Interviewer: The target is a DUF3000 domain-containing protein from Actinomycetes.

Target sequence: MDEHALPDDFVQALLSLREAPRHPKVVLAEAPGPSRLAPYTAAIVMRTLDEEFDEPLATGRLVILYDPDGSPGWNGTLRLVAQFRSHIDPEMSADPLLAEALWAWTDECLTEAGAEYHDLSGTVTREISESYGGLVLRGSTMNVEMRASWTAVTCALGEHLNAWTDVMLRTCGVSSQRFLEGV

Starting minibinder: MTEWEQALADYSEYNRAVSAFLARNPDYDGVDPNSPAGREFAELEAEHGEPPLGLFDDEDLRRR

Predicted structure:
């Protein structure tokens, strides 16, 4: 009885996201999708509950782009565009292989979540801030920004959402376990 | 009709309006909000309220 003009694949992707189990340390919220980038879009923003300096340890975004006609750059119809920014431990900041490790975790988390994908690409950006004057007690801080995009093979996007939250949690050092409890 | 089915219907109506706007304004890139196209888009968003898809429970649906 419900008549909406949305493609079935897009609706199935939304349903999968809606049904995905929630991590007890992550807050998810819907944001407006970037309507200029594809005929059908959705966006999810995320943040950790754990904080440092009165800010979440990490915040992120997952954008869903669907074009039933496909896009040459996607090699498919269902594209994910993802980002997060995270505080990182000073000990991690000294590791010369940090960016390579963070990038490797992207593939690992997608695989572990069962998220079938192809055409993964992205960047890792390091940001160092030095405090002076009255702010000297904070010292040097380091953040990383991860940006990634990939094409989903199926509409089971709940697995992709779980994967991206796992990359974010691993980066900031929060446990990525999901519990069957309802908390 | 469930609240989620209504959310999908509202989004579909918004999506059609945005698609029609883009067809009328093929050069629109979102850079100048004060251009004629930028003002038209702002009116479209104000009219529809950027309806949520309801991804994360009834609270999302109640916020619109």

All structures and binding outcomes here come from computation, and none is a measurement.

The binder's Asp57 sits in a loop with no stable target contact. How does D57G alter the predicted interaction?

Designer: It leaves it essentially unaltered. Glycine makes no lasting contact either, so the acidic side chain seems to contribute little. The starting design stays.

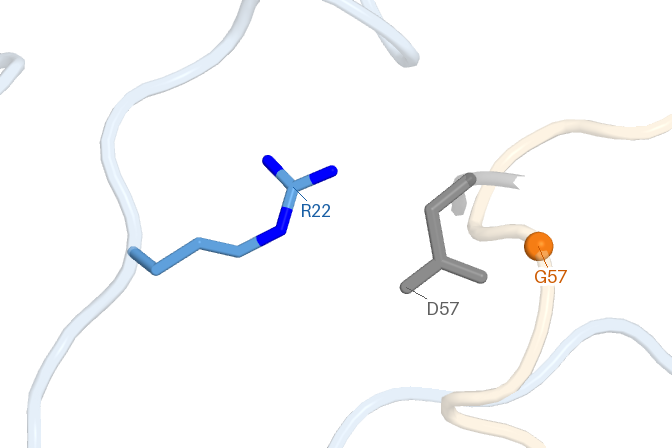
D57G near target Arg22, with the old side chain in gray, the new in orange and target residues in blue. Each close-up shows one of several predicted models, with close polar atoms joined by dashes; the discussion ignores those that don't recur across predictions.

Interviewer: Ser19, in the binder's first helix, also lacks a steady partner. What's the predicted outcome of S19Q?

Designer: A large improvement. Gln19 hydrogen-bonds to the backbone of target Ser35 and rests against Pro39. Binder Leu22 gains contact with target Arg36, while binder Asn15 loses target Tyr40. The longer polar side chain probably reaches a loop that serine cannot. This becomes the best design so far.

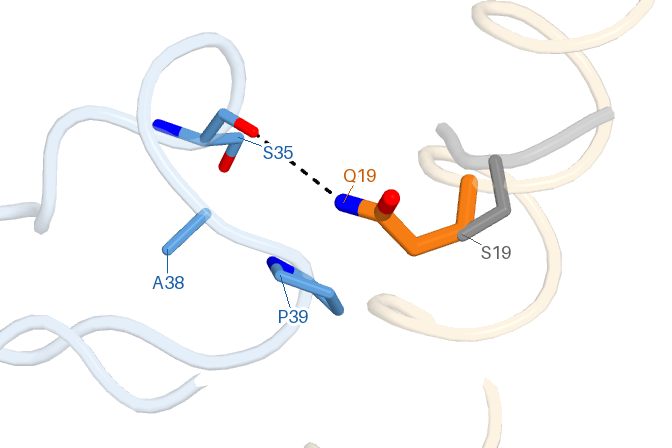
S19Q with target Ser35, Ala38 and Pro39.

Interviewer: In that helix, binder Leu8 lies against target Leu6 and Val11. Does L8E hold the target more firmly in the model?

Designer: No, far less firmly, and no reliable binding arrangement emerges. A charged carboxylate is probably costly to bury against these hydrocarbon side chains. Leucine stays.

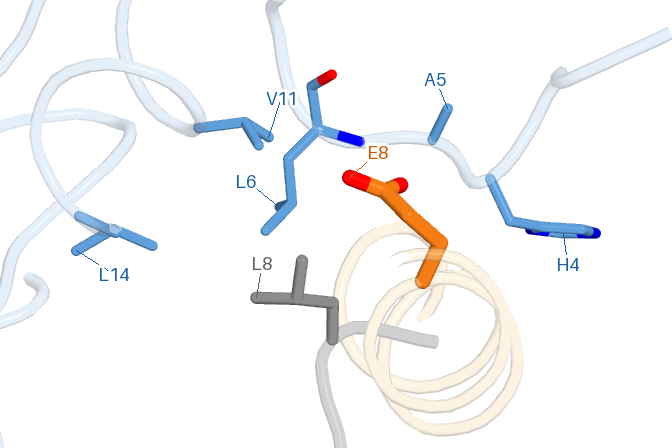
L8E, overlaid on the earlier pose, with target Leu6, Val11 and Leu14.

Interviewer: The binder's loop residue Leu55 contacts target Leu14, Glu30 and Ile44, and its backbone hydrogen-bonds to Glu30. Suppose L55V were introduced. What would happen?

Designer: Binding is predicted to weaken greatly. Valine keeps the hydrogen bond but trades the earlier packing for target Leu17. Shorter and branched near the backbone, it seems unable to reproduce leucine's fit, so Leu55 remains.

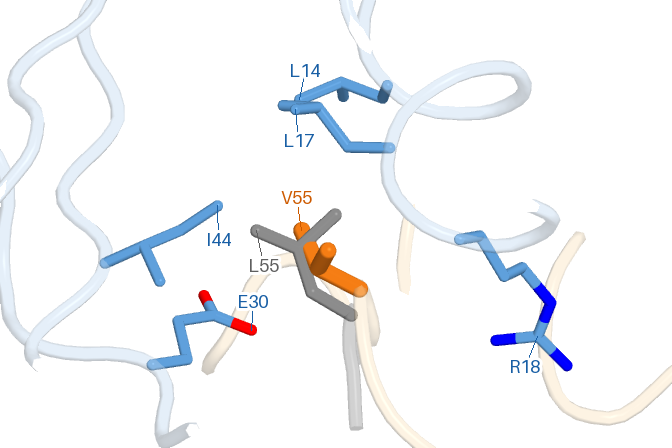
L55V with target Leu14, Leu17, Glu30 and Ile44.

Interviewer: Val18, in the binder's first helix, only grazes target Ser35. Is predicted binding lower or higher after V18A?

Designer: Much lower. Alanine has no stable target contact. Binder Gln19 and Asp29 lose their hydrogen bonds to target Ser35 and Arg36, and binder Phe56 leaves target Glu30. New contacts from binder Asn15 and Glu50 to target Tyr40 and Pro32 evidently don't compensate. Valine may help position its neighbors, and it stays.

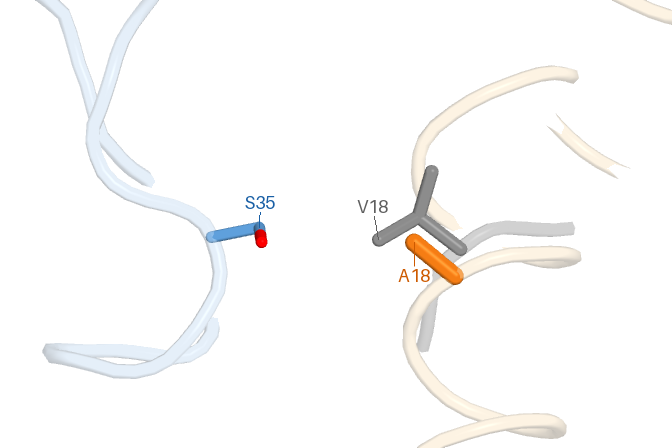
V18A beside target Ser35.

Interviewer: Phe56, in the binder's loop, sits against target Arg22, Leu28, Ala29, Glu30 and Ile44. Would the F56E variant be expected to bind better or worse than the best design so far?

Designer: Far worse, and the model cannot place it with confidence. Glutamate removes a broad nonpolar ring and would bring negative charge near target Glu30. Both probably hurt, so phenylalanine is kept.

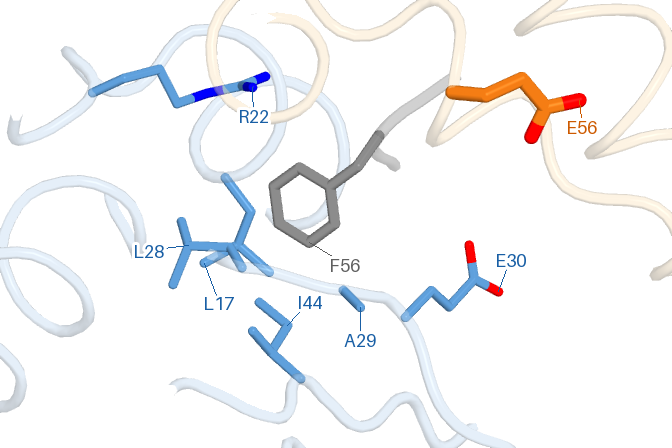
F56E, overlaid on the earlier pose, with target Arg22, Leu28, Ala29, Glu30 and Ile44.

Interviewer: Early in the binder's first helix, Trp4 leans on target Leu14 and Arg18. How does W4Y change the modelled interaction?

Designer: It is sharply diminished, leaving the pose uncertain. Tyrosine is still aromatic, but its smaller ring may cover too little of this target helix. Tryptophan stays.

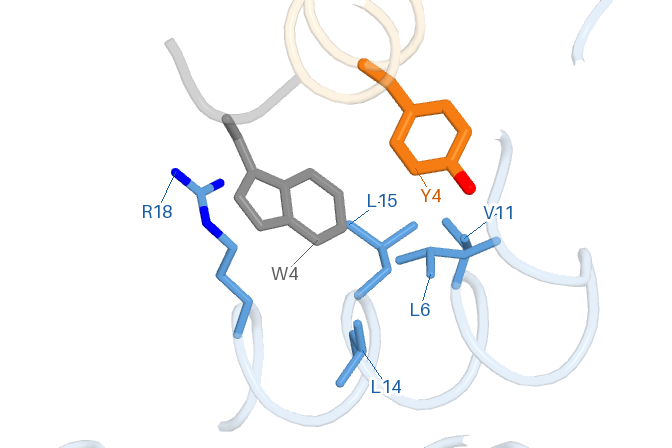
W4Y, overlaid on the earlier pose, with target Leu14, Leu15 and Arg18.

Interviewer: Asn15, in the same binder helix, hydrogen-bonds to the backbone of target Pro39. What's the computed outcome of N15M?

Designer: A large reduction, with no dependable placement on the target. Methionine cannot donate a side-chain hydrogen bond to that backbone carbonyl, which may explain the loss. The substitution is dropped.

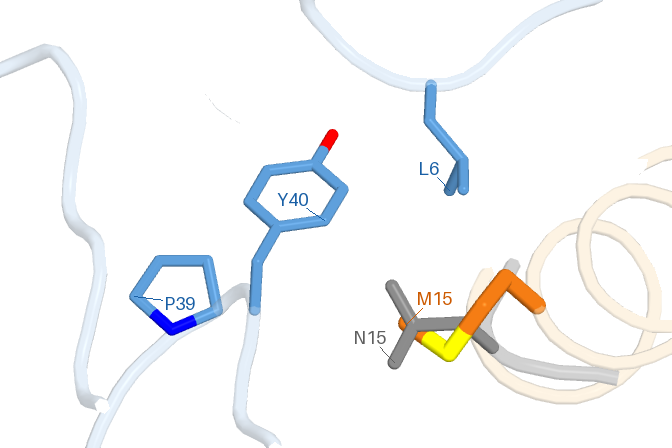
N15M with target Leu6, Pro39 and Tyr40.

Interviewer: And N15G, at that same link to target Pro39? Is the target predicted to be held more firmly than by the best design so far?

Designer: No, much less firmly, again without a trustworthy pose. Glycine can destabilize a helix, but what it shares with methionine is the missing amide. That points to the hydrogen bond, and Asn15 stays.

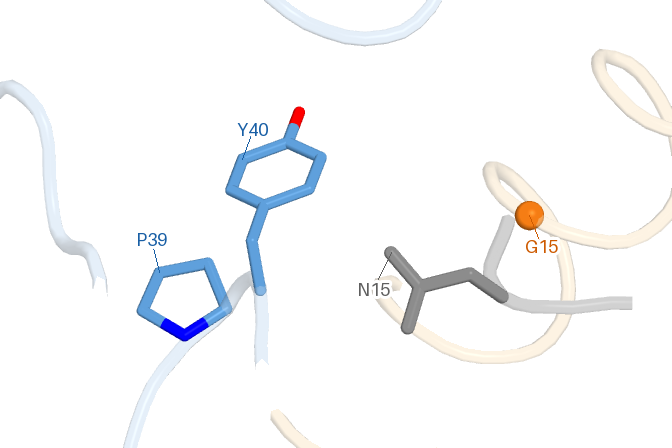
N15G, overlaid on the earlier pose, with target Pro39 and Tyr40.

Interviewer: The binder's loop residue Leu53 nestles against target Phe10, Leu14 and Ala42, with a backbone hydrogen bond to Glu30. What would L53K do?

Designer: Predicted binding weakens. Lysine merely brushes target Glu30. Some contacts form elsewhere, but binder Leu55 loses target Ile44, and binder Phe56 loses target Arg22 and Leu28. A charge likely suits this hydrophobic patch poorly and unsettles the loop. Leucine is retained.

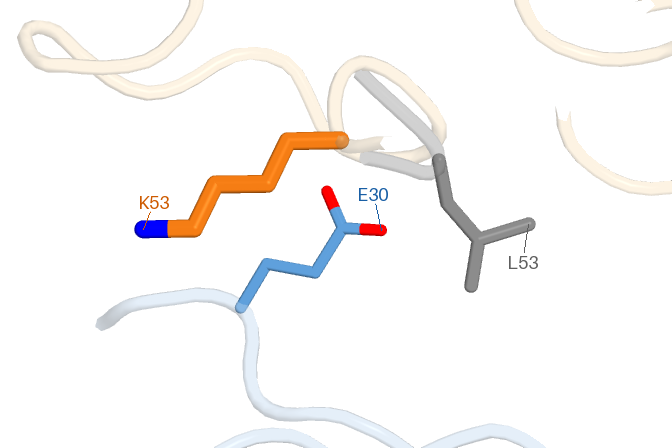
L53K near target Glu30, with the old binder overlaid on the new pose.

Interviewer: Tyr28, in a binder loop, lightly touches target Arg36. Is computed binding lower or higher after Y28W?

Designer: Neither; essentially the same. Trp28 hydrogen-bonds to target Arg36 through its backbone, which needs no particular ring. The extra bulk appears to add little, so tyrosine stays.

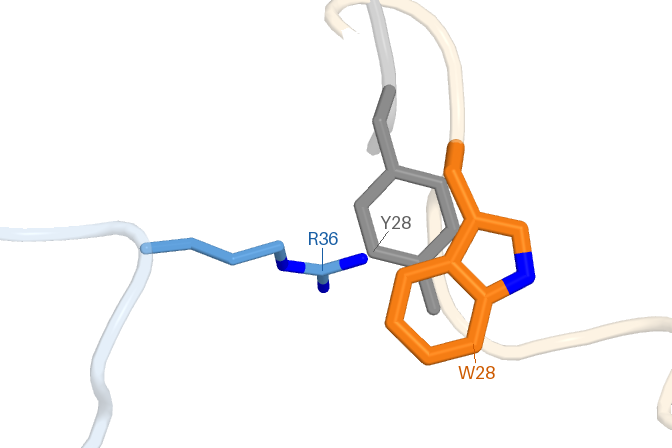
Y28W beside target Arg36.

Interviewer: Back to binder Leu55, against target Leu14, Glu30 and Ile44. Would L55F be better or worse than the best design so far?

Designer: Far worse, by prediction. The ring keeps those neighbors and adds target Leu17 and Ala42, but its backbone hydrogen bond moves from Glu30 to Arg22. Binder Leu53 loses target Ala42, though binder Tyr11 gains target Phe10. With valine also worse, this site seems to need leucine's shape more than extra hydrophobic surface. Leu55 stays.

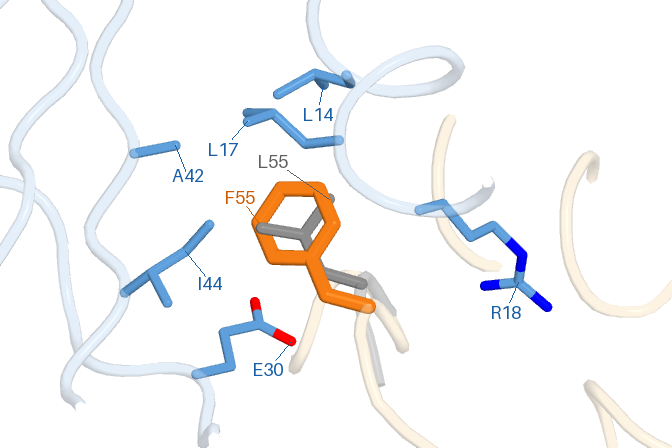
L55F with target Leu14, Leu17, Glu30, Ala42 and Ile44.

Interviewer: Binder Gln19 bonds to the backbone of target Ser35 and touches Pro39. How does Q19K affect the predicted interaction?

Designer: It is greatly diminished. Lysine still touches target Pro39 but hydrogen-bonds to Tyr40 instead of Ser35. Among other shifts, binder Leu53 loses target Ala42. Length alone seems insufficient: neither serine nor lysine makes glutamine's bond to Ser35. Glutamine is kept.

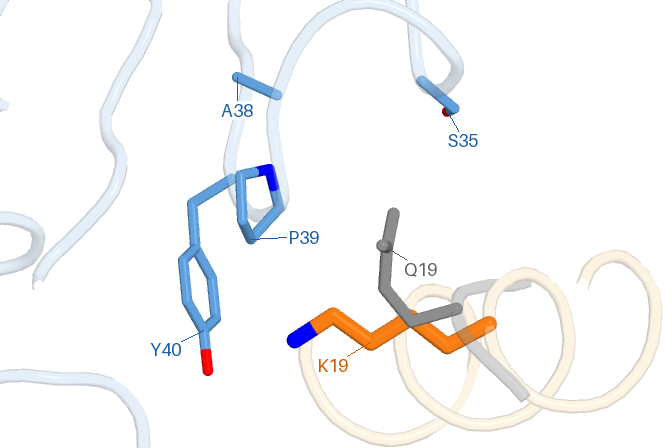
Q19K with target Ser35, Ala38, Pro39 and Tyr40.

Interviewer: The binder's loop residue Pro52 just skims target Glu30. What's the modelled outcome of P52T?

Designer: An improvement. Threonine sits more fully against target Glu30, perhaps because removing proline's ring lets the loop settle. However, binder Tyr11 loses target Leu6 and its hydrogen bond to Thr41, and binder Asp29 loses its bond to target Arg36, so contacts only partly explain the gain. This is now the best design so far, with S19Q and P52T.

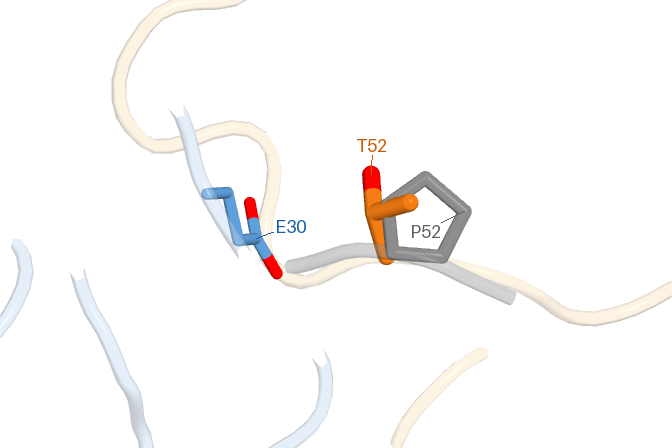
P52T beside target Glu30.

Interviewer: Ser12, in the binder's first helix, hydrogen-bonds to the backbone of target His4 and contacts Leu6. Is S12A predicted to bind more firmly?

Designer: No, about as firmly. Alanine gives up the hydrogen bond but lies against target Ala5 and Leu6, while binder Leu61 picks up target Ala29. These changes may roughly cancel. Serine stays.

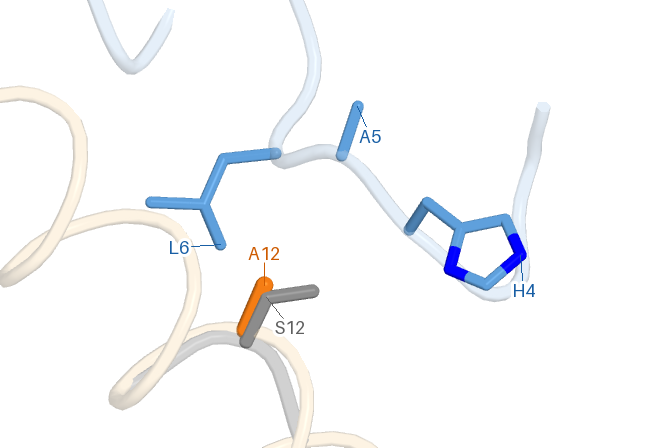
S12A with target His4, Ala5 and Leu6.

Interviewer: Arg62, in the binder's tail, has no persistent target contact. Suppose R62L were introduced?

Designer: Little change is predicted. Leucine finds no steady partner either, and a new salt bridge between binder Asp60 and target Arg22 brings no clear benefit. Arginine stays.

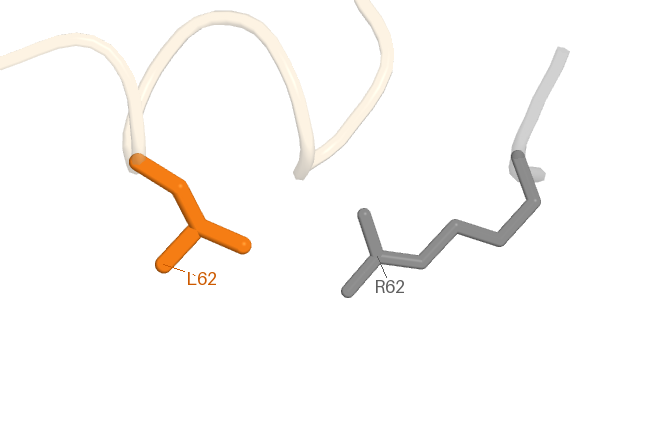
R62L, with the old binder overlaid on the new pose and no target residue near enough to draw.

Interviewer: Which design comes out best overall?

Designer: The one carrying S19Q and P52T. It is predicted to bind far better than the start, with a confidently modelled interface.

Its sequence is: MTEWEQALADYSEYNRAVQAFLARNPDYDGVDPNSPAGREFAELEAEHGEPTLGLFDDEDLRRR

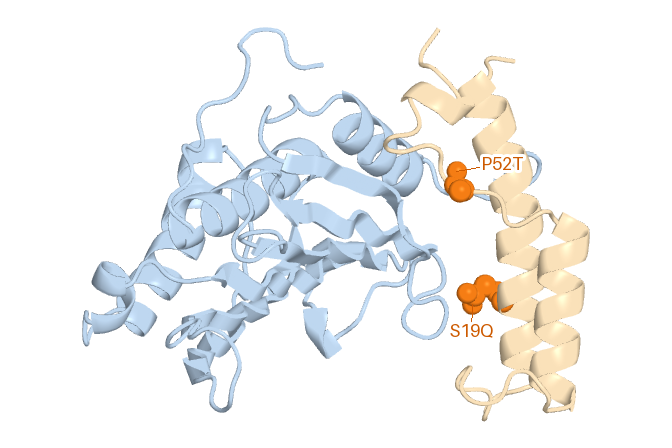
The final complex, with the target pale blue, the binder pale orange and side chains differing from the start as orange spheres.

Interviewer: What does this target want from a binder?

Designer: The predictions favor a helix and a loop working together. On the binder's helix, they favor the broad ring of Trp4 against target Leu14, Leu15 and Arg18, and nonpolar Leu8 against target Leu6 and Val11. The amides of binder Asn15 and Gln19 bond to the backbone of target Pro39 and Ser35, with binder Val18 apparently providing support.

In the binder's loop, they favor threonine over proline at 52, leucines at 53 and 55, and phenylalanine at 56. The leucines and the ring cover a patch including target Phe10, Leu14, Leu28, Ala42 and Ile44, while the backbone of binder residues 53 to 55 hydrogen-bonds to target Glu30.

They disfavor charges at binder positions 8, 53 and 56, smaller side chains at 4 and 18, resizing Leu55, and replacing either amide. Binder positions 12, 28, 57 and 62 tolerate the substitutions tried, with no predicted gain.